The target was Protein MIX23 from Polyphaga.

Target sequence: MSLAITECGDFSAFQEAVKNMRKIDDLIISTLNTAIPTDSFHPDGESACKDLHKKLEEGNSQRTNVIKNCITVTANRVKELREKRDTNAEDISLSKALRSEQTKLRMLQVELTVEDLVQQRTAKVFHEKCRKYYKPL

Starting nanobody sequence: QVQLVESGGGLVQPGGSLRLSCAASGFTFSFYIMIWVRQAPGKGPEWIAYIFSYIDIHRDDSTKGRFTISRDNAKNTLYLQMTSLKPEDTALYYCARNGGSIDEIAYRGPGTQVTVSS

Structure prediction before any mutation:
């Protein structure tokens, strides 16, 4: 399942979507805390950890793919605008469009870096809660 | 102008089944966590389940195994399949788009009444 290409065109809407998607991490950890509320052994803990780990990985994959797809779309636009600018060097409109897309591309690349850090932090919390019950793949 | 409109509620006998639908418009449906919430008279709201894309998290133990949340992103529609209905399931059921935290609702529909009675 993927985002529509048109959603990559509005960076503010894209940032809001990614912020929203990251809430699934909070939901997963909250649900895990309900299933394993104490350090005592909980009979349903292994099942909860396995199910929620699969869901965490699915969410991670979807967010990463969304960001990477937008990077690809934006990088292709930058390439296209550069080619047009190179043959129309005095077109101010093209130069402005190119700078705007280059800025968007850089912002998306930062978002991918932020996403990797978010995933690492959530994974650390998750594995600490679940270490008694399963070994991650 | 976000709109959420529920349907499929009604009167049903104990043990029966219903499928609720929520039609969404005015936002990019696939980007958001969607929620089914119910509220009985004189009680606080109960979060039944969340769903993002194909990831669902059930929160209400009393409906776990009986109620299944799903969505069709191509149709901008959220569903709640309810089975083995009990009188205590009687409530106003509404769909919601999540707000700033997992406990917040940014937008909700007017709801659809489910009444489980002989």
């Amino acid at each position: 399942m993927s985002l529509a290409i048109t959603e990559c065109g509005d960076f503010s809407a894209f940032q809001e979507a990614v912020k929203n998607m990251r809430k699934i991490d909070d939901l997963i950890i909250s649900t895990l805390n309900t299933a394993i509320p104490t350090d005592s052994f909980h009979p349903d803990g292994e099942s909860a950890c396995k199910d929620l780990h699969k869901k965490l990985e699915e969410g991670n994959s979807q967010r990463t793919n969304v960001i990477k797809n937008c990077i690809t779309v934006t990088a292709n636009r930058v390439k296209e605008l550069r080619e047009k600018r190179d043959t129309n060097a005095e077109d101010i409109s093209l130069s402005k469009a190119l700078r705007s897309e280059q800025t968007k591309l850089r912002m998306l690349q930062v978002e991918l870096t932020v996403e990797d850090l978010v995933q690492q932090r959530t994974a650390k919390v998750f594995h600490e809660k679940c270490r008694k019950y399963y070994k991650p793949l | 102008q976000v709109q959420l409109v529920e349907s499929g509620g009604g009167l049903v006998q104990p043990g029966g089944s219903l499928r609720l639908s929520c039609a969404a418009s005015g936002f990019t449906f696939s980007f958001y966590i969607m929620i089914w919430v119910r509220q009985a008279p004189g009680k606080g709201p109960e979060w039944i389940a969340y769903i993002f894309s194909y990831i669902d998290i059930h929160r209400d133990d009393s409906t776990k195994g009986r109620f299944t949340i799903s969505r069709d992103n191509a149709k901008n529609t959220l569903y709640l399949q309810m089975t083995s209905l009990k009188p205590e399931d009687t409530a106003l059921y509404y769909c919601a788009r999540n707000g700033g935290s997992i406990d917040e609702i940014a937008y909700r529909g007017p709801g659809t009444q489910v009444t489980v009675s002989s």

Every structure and binding effect described here was computed rather than measured.

## Mutant 1: Y54F+I55H

In the binder's CDR2, Tyr54 rested on target Met1, and Ile55 on target Ile24, Lys55 and Glu58. The mutant was predicted to bind far worse than the start. It could not be placed reliably on the target. Polar histidine may have been a poor partner for Ile24, but the mutations were not tested separately.

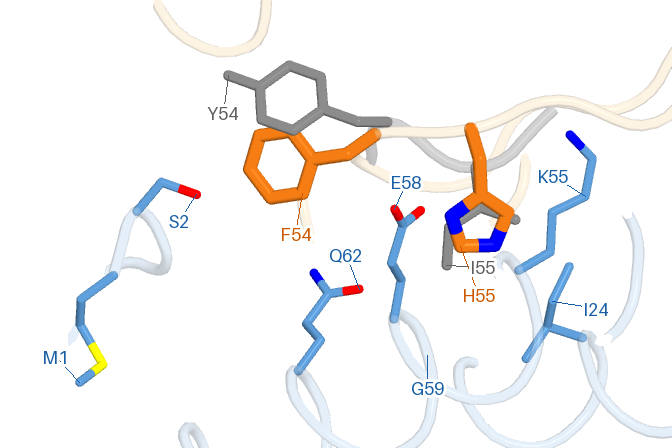
Y54F+I55H near target Met1, Ile24, Lys55 and Glu58, with old side chains gray, new ones orange and target residues blue. The close-ups each come from a single predicted structure, whose polar contacts are dashed; the description keeps to bonds found in a majority of the models.

## Mutant 2: I33M+I102K

Ile33 in CDR1 lay against target Lys23 and Ile24, and Ile102 in CDR3 against target Asp26 and Leu27. The calculation strongly disfavored the pair. No dependable complex emerged; longer, flexible side chains, one of them charged, may have fitted this helix poorly.

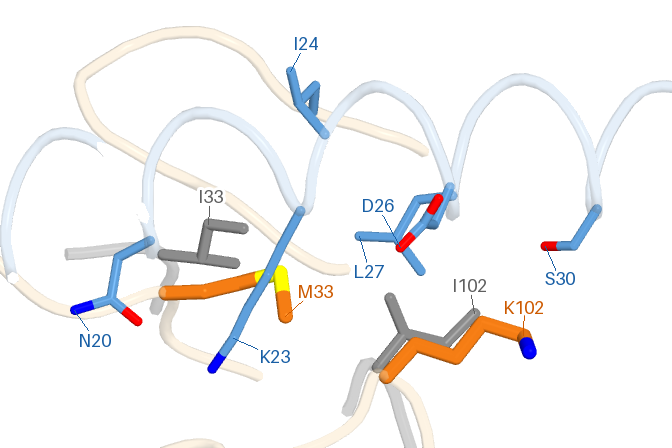
I33M+I102K beside target Lys23, Ile24, Asp26 and Leu27.

## Mutant 3: F52N

The ring of CDR2 Phe52 contacted target Met21. Predicted binding was far worse with asparagine. The binder's placement became uncertain, probably because a small polar amide could not replace hydrophobic packing against methionine.

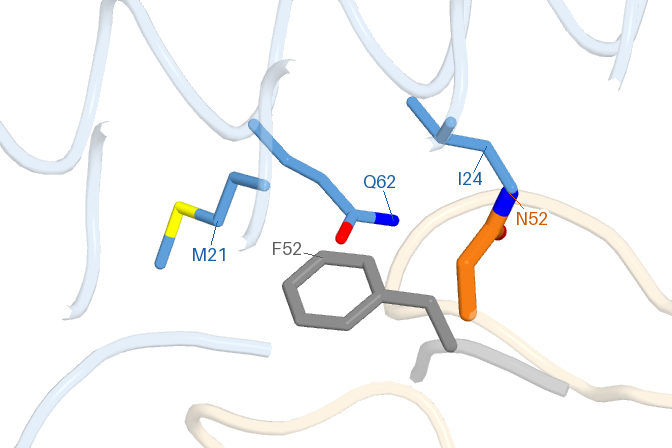
F52N overlaid on the earlier pose, with target Met21, Ile24 and Gln62.

## Mutant 4: I57Y

Ile57 in CDR2 sat against target Leu27 and Thr31. Tyrosine was heavily disfavored by the calculation. There was no trustworthy pose to inspect, but the ring may have been too bulky for this spot on the helix.

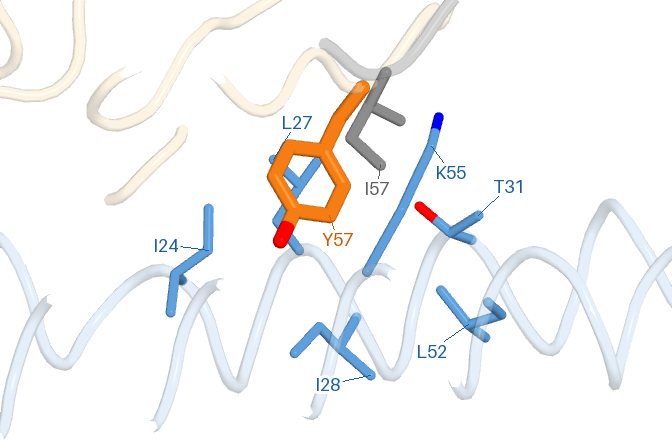
I57Y near target Leu27, Ile28 and Thr31.

## Mutant 5: S53G

CDR2 Ser53 formed a hydrogen bond with target Gln62. The mutant was predicted to bind about as well as the start, which remained the current lead. Glycine only grazed Gln62, while binder Phe31 gained contacts with target Phe14 and Val66, and binder Tyr54 with target Glu58. These may have offset the lost bond.

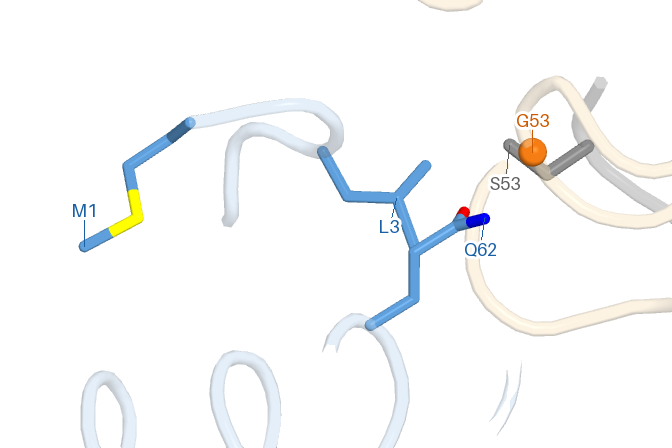
S53G with target Met1, Leu3 and Gln62.

## Mutant 6: F31R+D56A

Phe31 in CDR1 nestled against target Glu7, Ala17 and Met21, and CDR2 Asp56 had a backbone hydrogen bond with target Lys55. Together the mutations made predicted binding much worse. No pose was convincing. Placing arginine's charge on a largely nonpolar patch was a plausible cause, although D56A could have contributed.

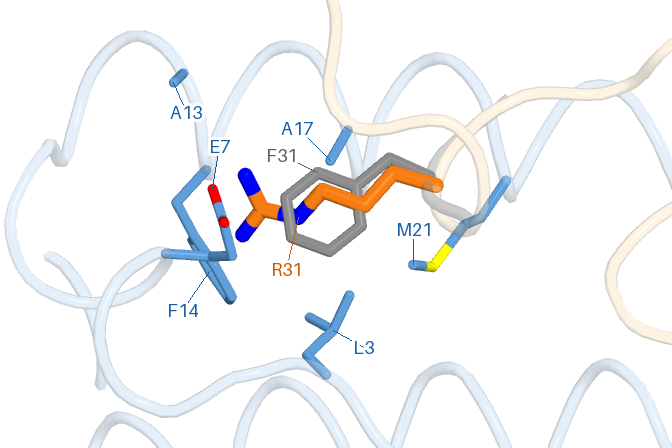
F31R overlaid on the earlier pose, near target Glu7, Ala17 and Met21.

## Mutant 7: Y54N

Binder Tyr54 leaned on Met1, in the target's N-terminal loop. The calculation favored asparagine, and this mutant became the current lead. Asn54 hydrogen-bonded to target Gln62, already the partner of binder Ser53. Pairing amides with a helical residue was perhaps worth more than resting on a potentially mobile chain end.

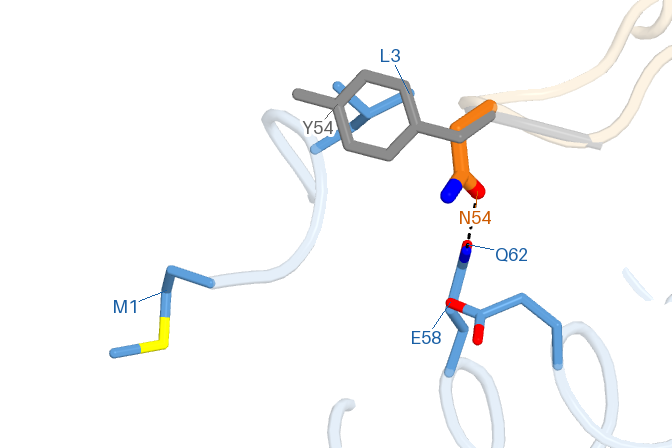
Y54N among target Met1, Leu3, Glu58 and Gln62.

## Mutant 8: F31N+S53I

In the current lead, Phe31 touched target Ala17 and Ser53 bonded to target Gln62. This mutant was predicted to bind worse. Asn31 contacted target Ile5, Ile53 only brushed target Met21 and Gln62, and binder Asn54 lost its hydrogen bond. New packing by binder Phe52 on target Ile24, and binder Arg59 on target Thr31, apparently did not make up for losing both Gln62 bonds and the ring at 31.

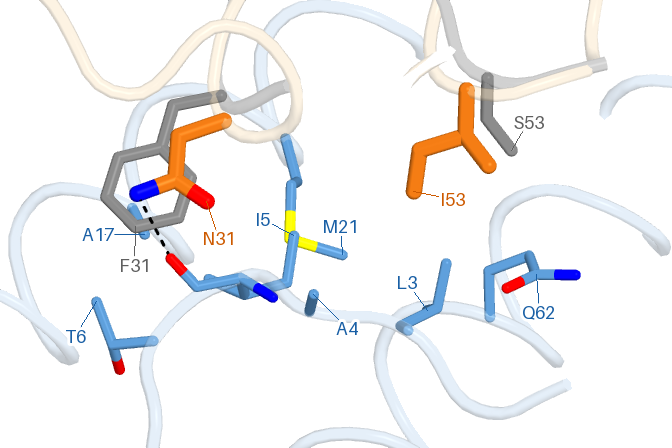
F31N+S53I near target Ile5, Ala17, Met21 and Gln62.

## Mutant 9: F52L+G100E

Binder Phe52 lay on target Met21, while CDR3 Gly100 hardly reached target Lys23. Predicted binding improved, and both mutations joined Y54N in the current lead. Leu52 contacted target Ile24 as well as Met21, and binder Arg59 gained packing against target Thr31. Glu100 stayed marginal to Lys23, with no evident salt bridge. The contacts suggested that branched leucine fitted the hydrophobic patch better, but neither mutation was isolated.

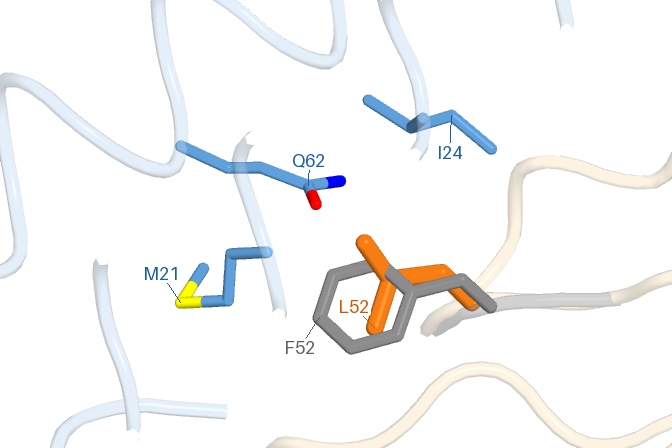
F52L with target Met21, Ile24 and Gln62.

## Mutant 10: S53L+N98A

Binder Ser53 hydrogen-bonded to target Gln62, and CDR3 Asn98 skimmed target Lys23. The pair was disfavored by the calculation relative to the current lead. Leu53 packed against target Met21 and Gln62, with a backbone hydrogen bond to the latter, while Ala98 had no lasting contact. Binder Asn54, Ile33 and Arg59 lost their interactions with target Gln62, Ile24 and Thr31, respectively. As in mutant 8, bulk at 53 may have displaced its neighbors.

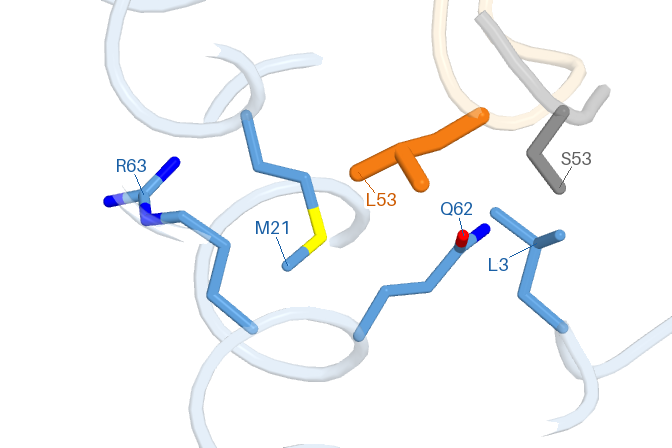
S53L beside target Leu3, Met21, Gln62 and Arg63.

## Mutant 11: N98P

Binder Asn98 made only glancing contact with target Lys23. Proline left predicted binding essentially unchanged and was not kept. Pro98 found no steady partner, suggesting that this position contributed little to the interface.

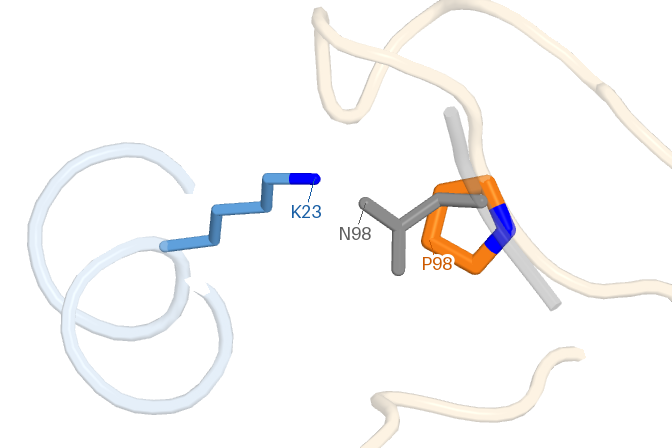
N98P near target Lys23.

## Mutant 12: Y32L+N98E

CDR1 Tyr32 both packed against and hydrogen-bonded to target Asn20, while binder Asn98 lay at the fringe of target Lys23. The calculation had no clear preference, so the current lead stood. Leu32 kept the packing without the bond, Glu98 scarcely met Lys23, and binder Phe31 gained contact with target Met21. The Asn20 bond appeared dispensable in this setting.

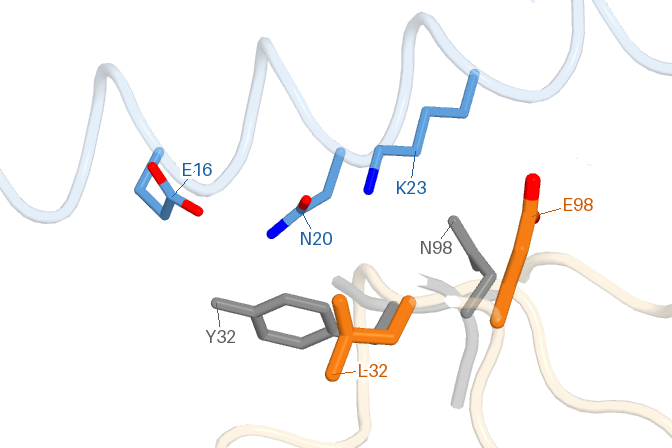
Y32L+N98E with target Glu16, Asn20 and Lys23.

## Mutant 13: Y50L+I57D

In CDR2, Tyr50 touched target Leu27, and Ile57 covered target Leu27, Ile28 and Thr31. The mutant was predicted to bind far worse than the current lead. The binder shifted: Leu50 hardly reached Leu27, and Asp57 hydrogen-bonded to target Ser30. Binder Leu52 traded target Met21 for Lys23, and binder Ile55 picked up target Leu27 and Ile28, while binder Phe31 and Ile33 lost target Glu7 and Ile24, respectively. Less hydrophobic cover from positions 50 and 57 probably drove the rearrangement.

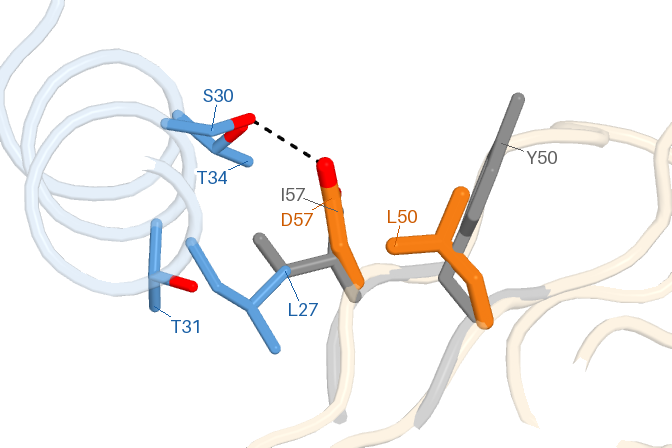
Y50L+I57D near target Leu27, Ser30 and Thr31, with the old binder overlaid on the new pose.

## Mutant 14: D56E

Binder Asp56 met target Lys55 through a backbone hydrogen bond. Glutamate was neither favored nor disfavored by the calculation and was not carried forward. The bond persisted, as might be expected of a backbone interaction when the side chain lengthens but keeps its charge.

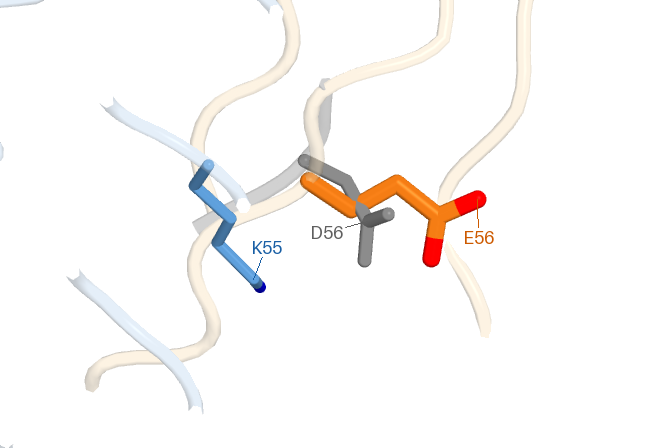
D56E beside target Lys55.

## Mutant 15: Y32F+I102D

Binder Tyr32 packed against and hydrogen-bonded to target Asn20, and binder Ile102 rested on target Lys23 and Leu27. The calculation strongly disfavored this combination. Phe32 only grazed Asn20 and Asp102 held no stable contact, although binder Ile57 gained target Ile24. Since mutant 12 had tolerated losing the Asn20 bond, lost hydrophobic packing at 102 was the likelier cause, though it was not tested alone.

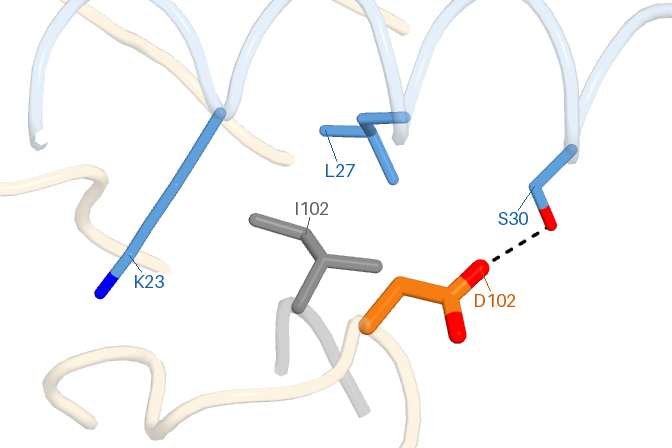
I102D near target Lys23, Leu27 and Ser30.

## The final design and the target's preferences

The best design was mutant 9, carrying F52L+Y54N+G100E, and it was predicted to bind far better than the start, with a confidently modelled interface.

Final sequence: QVQLVESGGGLVQPGGSLRLSCAASGFTFSFYIMIWVRQAPGKGPEWIAYILSNIDIHRDDSTKGRFTISRDNAKNTLYLQMTSLKPEDTALYYCARNGESIDEIAYRGPGTQVTVSS

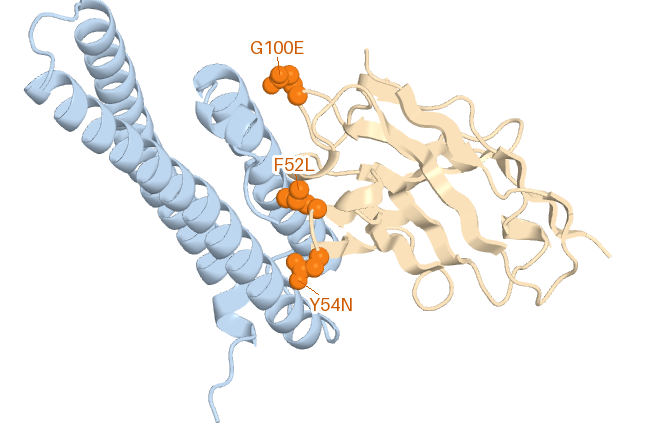
The final complex, with the target pale blue, the binder pale orange and the F52L+Y54N+G100E side chains as orange spheres.

The predictions favored hydrophobic cover of the target's helical surface from Ala17 to Thr31, especially Met21, Ile24 and Leu27. Binder Phe31, Ile33, Tyr50, Leu52, Ile55, Ile57 and Ile102 supplied it, although only positions 52 and 57 were tested singly. Beside this patch, the calculation preferred small polar residues, binder Ser53 and Asn54, bonded to target Gln62. Backbone hydrogen bonds linked binder Asp56 and Gly99 to target Lys55 and Lys23. On the binder, glycine at 53, leucine at 32, glutamate at 56, and proline or glutamate at 98 were tolerated without predicted gain.

The predictions argued against asparagine at binder position 52 and tyrosine at 57. On the less direct evidence of paired mutations, they also argued against bulky side chains at 53 and polar or charged replacements at 31, 55, 57 and 102.